# Editing a nanobody against a hemerythrin-like protein

The target is a bacterial hemerythrin-like domain-containing protein.

Target sequence: MALKWKEQYSTGVWWQDKQHKELFDRLGMLLDALEHSRVREDISTLFEYLESYAIRHFSSEEASMERTGYSGRRAHSGEHRRFLQELAALKSEFEEAATLALIIKVQRQLAEWFVSHIGNMDKSLGAFLRAQEAKHEAVVNC

Starting nanobody, numbered sequentially along the chain: QVQLVESGGGLVQAGGSLRLSCAASGSISNIKNAGWYRQAPGKQRELVAAIIGGDRLIYADSVKGRFTLSRDNAKNTVYLQMNSLKPEDTAVYYCNVIDDGEYWGQGTQVTVSS

This is the structural model for those sequences.
């Protein structure tokens, strides 16, 4: 069963929320394909699709952290690097064999990790970005 | 250490039923991730049925509607009920349990005669 977006995952930043929903969709498609033993070329394409979008999404967050001087940038970017490393390792493992062990690793190391990453890191970034916007509005009105 | 003991295999006529058991012993309790694989002569081992996270069941298309995986937490045992058996179900069936390690049974032969 595919991962489903829940309102509790919202950071309040529209582009983060949009991109997070896209990542949930891609993770869900990958898990569903693995669980139903879909054709290898299809599953390989889903791994590449997820990787490409993850890179794009992480680049967006990292650019905003750099532009704003966000103090948590190093730790947050480190988490992004780890996710991409795990994803690449799981893709390689899939090319060797599609197993129950692989499905469980994708669920734990990608899907569950992403939910935790939103709560622990992306919401903090989102709050910071919203506060920066509020400061700009307050200055204009003073 | 975890040991897996499979039982329930044997010879059965097409259309018949068998129930496989995989009992786990040792330093494991509350099996959450387990599966049954099968391997026919000259073929690759394939996943037949699995339980993930203690509650999500998956089945290969070739066995959907005929095979049912269940779990008895009190006995630390995973079952595979195999109904409407066909000659193409003939294989060695292996139990796989994943906890903080990966464990395999030695296999049990299922033979379905026409």

Every structure and every verdict on binding here comes from computation, not measurement.

## The binder's three CDR loops

Problem: Classify the predicted effect of A50V, in CDR2, on binding to the target as increased, decreased, or unchanged.

Solution: Decreased. Valine adds branched bulk close to the binder's backbone, but neither version can be placed reliably on the target, so contacts cannot explain the loss. The starting design remains the incumbent, the best so far and the base for the next edit.

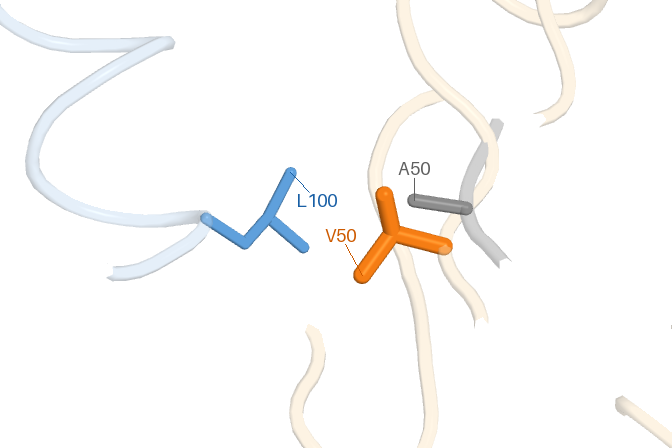
A50V near target Leu100, with the old side chain gray, the new one orange and the target's residues blue. The close-ups each come from a single predicted structure, whose polar contacts are dashed; the discussion ignores those that don't recur across predictions.

Problem: Is the N33V+A50Q variant predicted to outperform the incumbent at binding?

Solution: No, it underperforms. CDR1 trades a polar amide for a hydrophobic branch, while CDR2 gains an amide. The binder's position stays uncertain, and both edits are dropped.

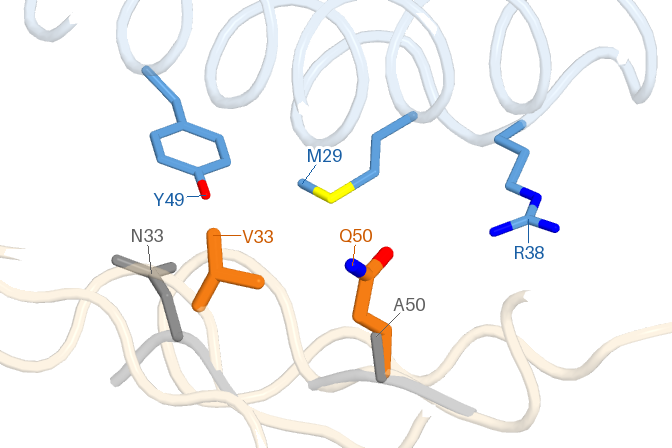
N33V+A50Q, with the old binder overlaid on the new pose, beside target Met29, Arg38 and Tyr49.

Problem: Any binding benefit from I52G, in CDR2?

Solution: None. It is a predicted liability. Glycine removes a hydrophobic side chain and may loosen the loop, though there is no dependable model of the complex to check that against.

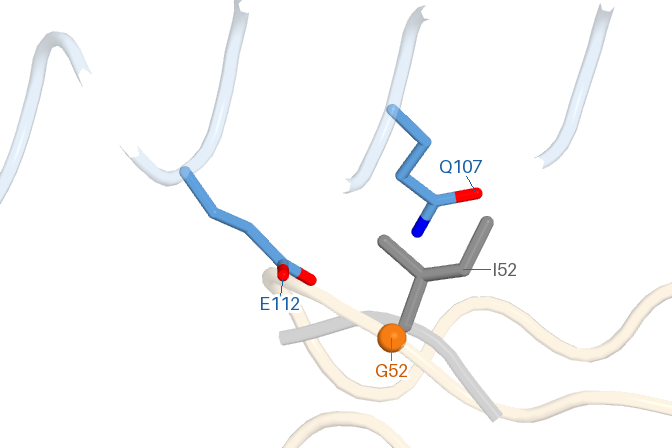
I52G in an overlay with target Gln107 and Glu112.

Problem: Rate N33K+A34T, both in CDR1, for its effect on predicted binding.

Solution: Harmful, most likely. The binder gains a positive charge and a branched, hydroxyl-bearing neighbour. It still finds no clear seat on the target, so the cause is unknown.

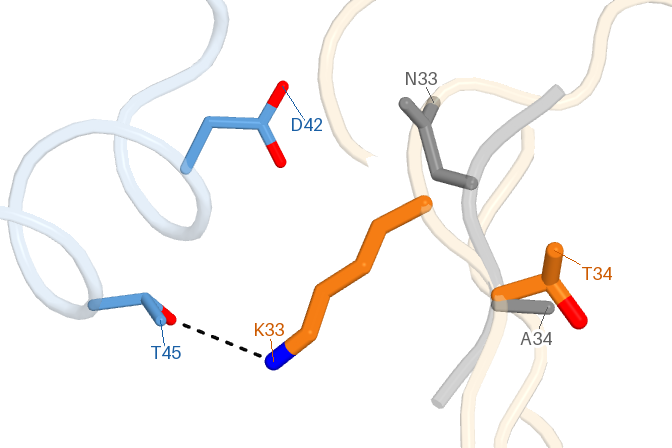
N33K+A34T in an overlay with target Asp42 and Thr45.

Problem: If the binder carried R56N+D99E, would its predicted binding get stronger?

Solution: No, it would weaken instead. CDR2 loses a positive charge and an acidic side chain in CDR3 lengthens. With the docking unresolved before and after, no particular contact can be blamed.

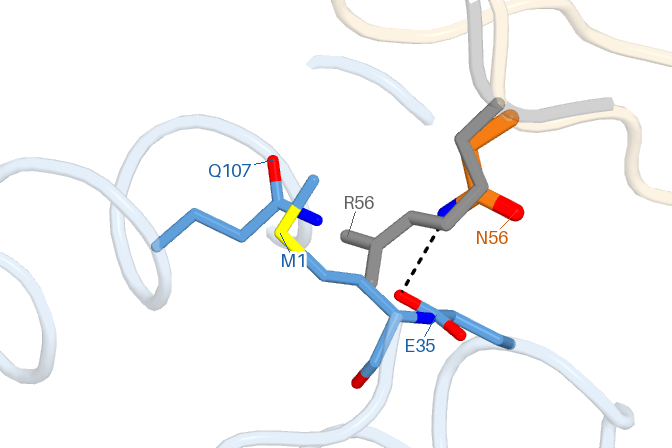
R56N with target Met1, Glu35 and Gln107.

Problem: Does the N33F+R56F variant lose or gain predicted affinity relative to the incumbent?

Solution: It loses predicted affinity. Aromatic rings in CDR1 and CDR2 offer more surface to bury, yet no convincing complex emerges. The starting design is still the incumbent.

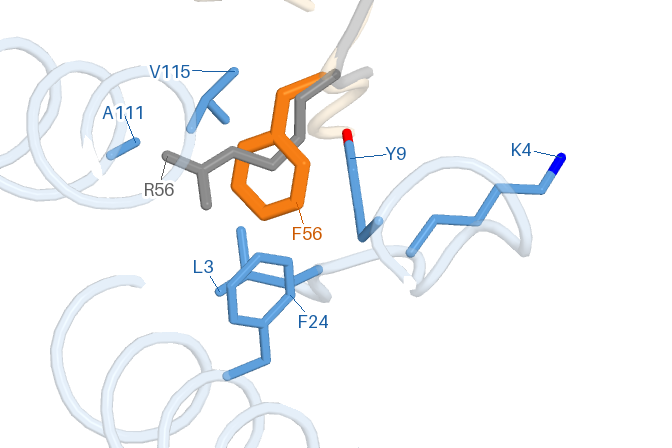
R56F in an overlay with target residues including Tyr9, Phe24 and Val115.

Problem: Classify the predicted effect of A50L+I98V on binding as increased, decreased, or unchanged.

Solution: Increased, by a large margin. The binder now has a well-defined pose. Its Leu50, in CDR2, rests against target Leu100, and its Val98, in CDR3, meets target Leu100, Ala101 and Ile104. These aliphatic side chains plausibly suit that hydrophobic stretch of helix by shielding it from water. Neither edit can take the credit alone, and both are carried forward.

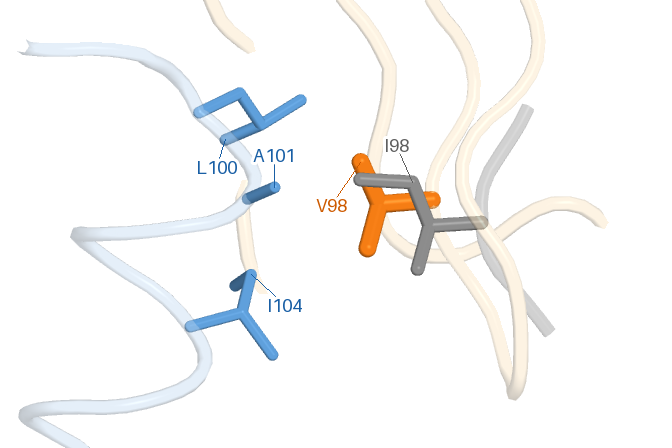
I98V with target Leu100, Ala101 and Ile104.

## Around target Leu100 and Glu35

Problem: Is the I52L+N96Y variant expected to outperform the incumbent at binding?

Solution: No, it underperforms badly. In the incumbent, binder Ile52 lies against target Glu35 and Leu100, and Asn96 in CDR3 grazes the same leucine. The variant has no reliable pose. Tyrosine may crowd that spot, or the altered branching at position 52 may spoil the fit.

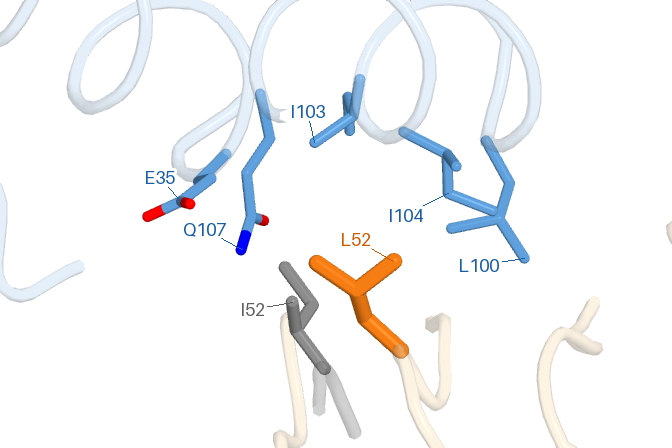
I52L with target Glu35, Leu100, Ile103, Ile104 and Gln107.

Problem: Any binding benefit from L50I+E102Q?

Solution: None. The pair is a predicted liability. Binder Ile50 meets target Leu100 as leucine does, but in CDR3, Gln102 only brushes target Ala101, where Glu102 makes firmer contact. That looser fit, the lost charge or the new shape at position 50 could each contribute.

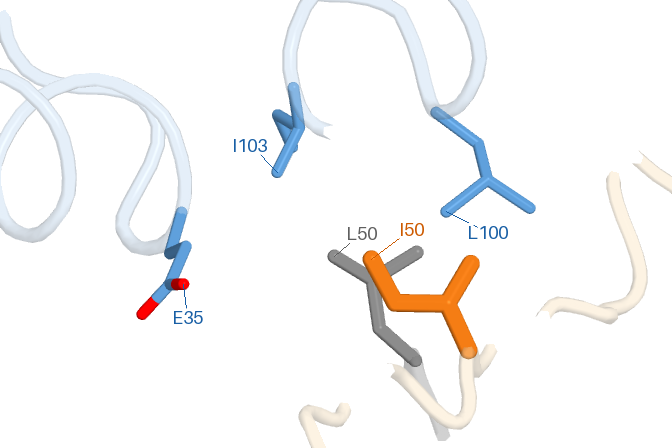
L50I with target Glu35, Leu100 and Ile103.

Problem: Rate G35A+R56K for its effect on predicted binding.

Solution: Beneficial, most likely. In CDR1, Gly35 hardly reaches target Leu100, whereas Ala35 sits against it, and binder Leu50 gives up its own contact there. In CDR2, Lys56 preserves the salt bridge that arginine makes with target Glu35. The added methyl group may fill a small gap, but this round cannot separate the edits. Both join the incumbent.

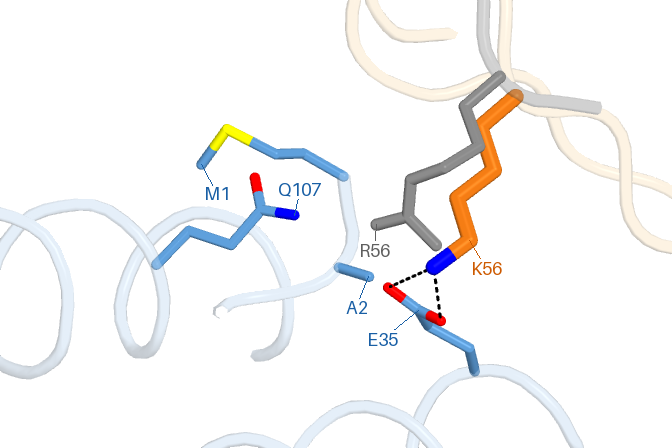
R56K with target Met1, Ala2, Glu35 and Gln107.

Problem: If the binder carried N33K+I52D, would its modelled binding get stronger?

Solution: No, it would weaken sharply. In the incumbent, binder Asn33 contacts target Leu100 and Ile104, and binder Ile52 contacts target Glu35. The variant can no longer be placed with confidence. Lysine would bring a charge to a hydrophobic patch and aspartate would put one acid beside another, so either could be responsible.

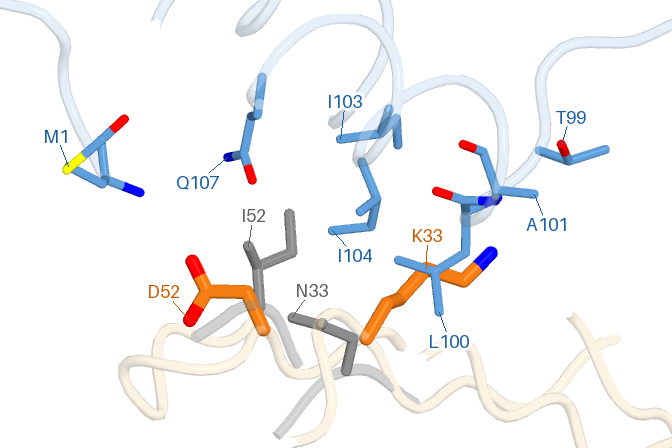
N33K+I52D laid onto the earlier pose, with target residues including Leu100, Ile103 and Ile104.

Problem: Is the N33Q+L50F variant predicted to outperform the incumbent at binding?

Solution: No, it falls far short. Glutamine lengthens a binder side chain that already reaches target Leu100 and Ile104. Phenylalanine puts a rigid ring where binder Leu50 skims target Glu35 and Ile103. The defined pose is lost, perhaps because the extra bulk holds the surfaces apart.

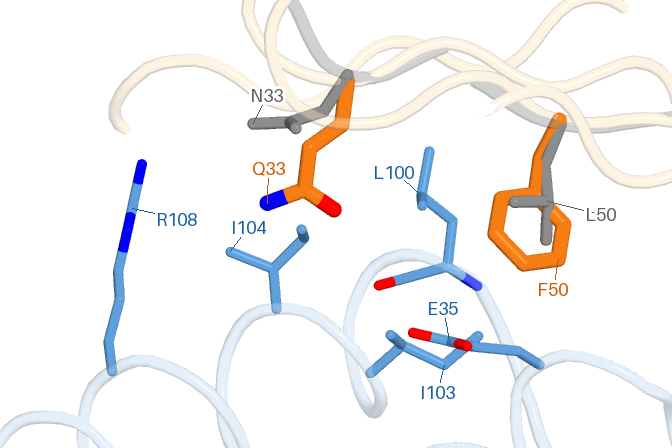
N33Q+L50F laid onto the earlier pose, with target Glu35, Leu100, Ile103, Ile104 and Arg108.

Problem: Any binding benefit from I58Y, in CDR2?

Solution: None. It is a liability in the prediction. Like isoleucine, binder Tyr58 lies against target Glu35 and His36, and it adds a hydrogen bond to that histidine's backbone. Binder Ile52 also gains contact with target Leu100. These contacts do not explain the loss, a reminder that an extra hydrogen bond need not improve a design.

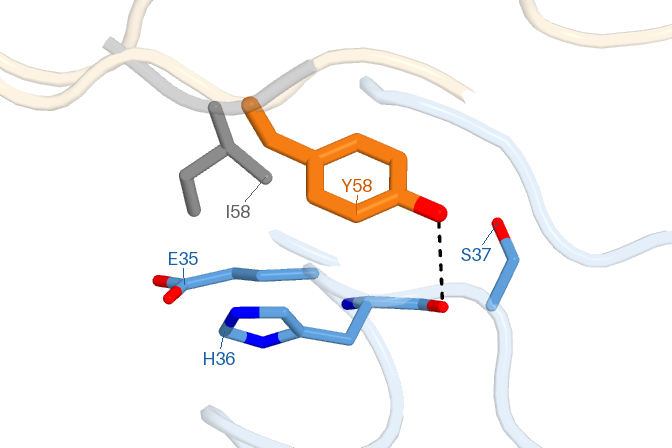
I58Y with target Glu35, His36 and Ser37.

Problem: Does the N33L+A35V variant lose or gain predicted affinity relative to the incumbent?

Solution: It loses a great deal in the prediction. Binder Asn33 and Ala35 both contact target Leu100, so more hydrophobic replacements might seem a good match. Instead the binder docks differently, with its Leu33 against target Tyr49 and its Val35 just reaching that ring. The larger pair may not fit the original site.

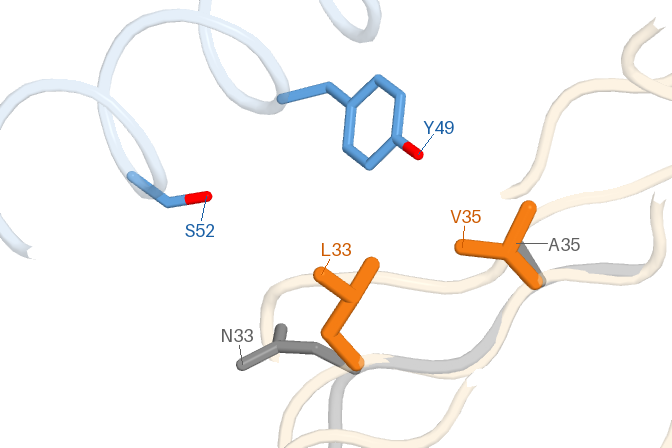
N33L+A35V, with the old binder overlaid on the new pose, beside target Tyr49 and Ser52.

## The flanks of the binder's loops

Problem: Classify the predicted effect of L50G, in CDR2, on binding as increased, decreased, or unchanged.

Solution: Increased. Binder Leu50 only grazes target Glu35 and Ile103, and Gly50 makes no consistent contact, but the pose shifts and draws in the framework. Binder Tyr37 now meets target Thr99, while binder Leu47 gains a backbone hydrogen bond to target Ser37 and rests on target Leu100.

In exchange, binder Ile52, Ile58 and Val98 lose their packing against target Glu35, His36 and Leu100, respectively. Leucine appears to be tolerated at position 50, but removing it probably lets the framework settle closer. Gly50 is carried forward.

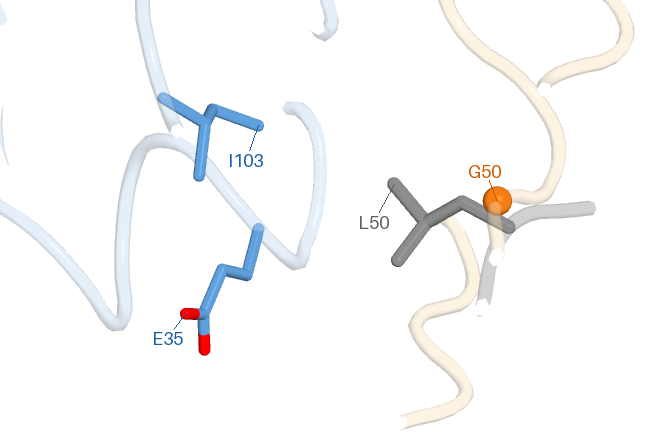
L50G with target Glu35 and Ile103.

Problem: Rate Y59L+E102F for its effect on predicted binding.

Solution: Harmful, most likely. Position 59 in CDR2 only brushes target Glu35 and His36 with either side chain. In CDR3, Phe102 engages target Ala101 more fully than glutamate does, but binder Leu47 loses its contact with target Leu100. The gain in the loop may not repay the loss in the framework.

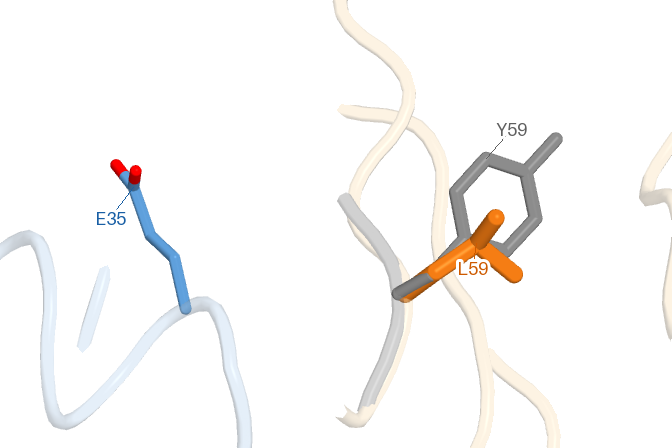
Y59L with target Glu35.

Problem: If the binder carried A35Y+I51V, would its predicted binding get stronger?

Solution: No, it would weaken greatly. Binder Ala35 already sits against target Leu100, which Ile51 in CDR2 scarcely reaches, and the variant has no trustworthy pose. A tyrosine ring in a space suited to a methyl group is a plausible cause, though I51V may share the blame. The incumbent stands.

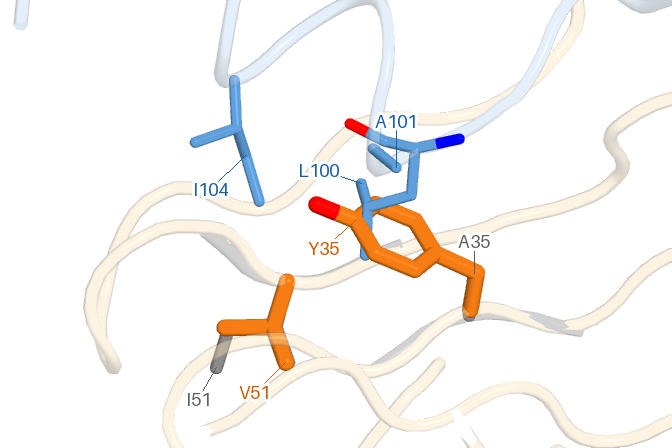
A35Y+I51V laid onto the earlier pose, with target Leu100, Ala101 and Ile104.

## The whole interface

The best design overall carries G35A+A50G+R56K+I98V relative to the start. It is predicted to bind far better, with a confidently modelled interface.

Final sequence: QVQLVESGGGLVQAGGSLRLSCAASGSISNIKNAAWYRQAPGKQRELVAGIIGGDKLIYADSVKGRFTLSRDNAKNTVYLQMNSLKPEDTAVYYCNVVDDGEYWGQGTQVTVSS

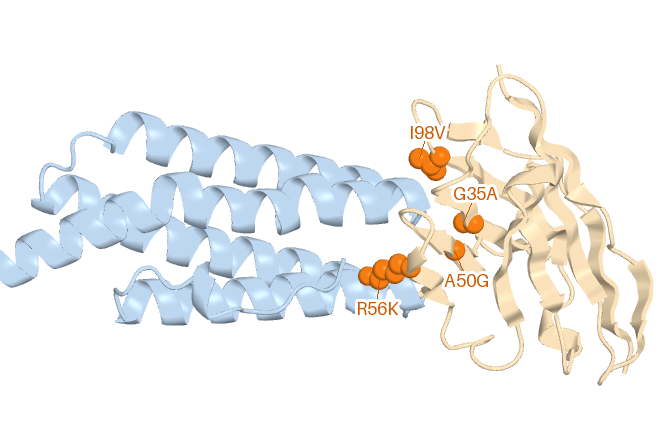
The final complex, with the target pale blue, the binder pale orange and the side chains that differ from the start as orange spheres.

The predictions favor compact hydrophobic side chains against the target helix bearing Leu100, Ala101 and Ile104. Binder Ala35, Leu47 and Ile52 gather around target Leu100, while binder Val98 covers target Ala101 and Ile104. Binder Asn33 also meets that isoleucine and is worth keeping: every variant replacing it fares worse, although each carries a second edit.

Around this patch, they favor complementary charges and backbone hydrogen bonds. Target Glu35 pairs with a positive side chain, binder Lys56, and is also contacted by binder Ile58. In the framework, Asp61 forms a salt bridge with target Arg38 and a backbone-to-backbone hydrogen bond with target His36. Binder Tyr37 rests on target Thr99 and hydrogen-bonds to the backbone of target Leu100, and binder Leu47 has its backbone hydrogen bond to target Ser37. Glycine at binder position 50 appears to make room for Tyr37 and Leu47 to engage.

The predictions disfavor tyrosine at binder position 58. Less certainly, since the evidence comes from paired edits, they disfavor anything larger than alanine at 35, a charge at 33, an acid at 52, and aromatic rings at 50, 96 or 102. Against this target they reward a close fit of modest side chains over added bulk.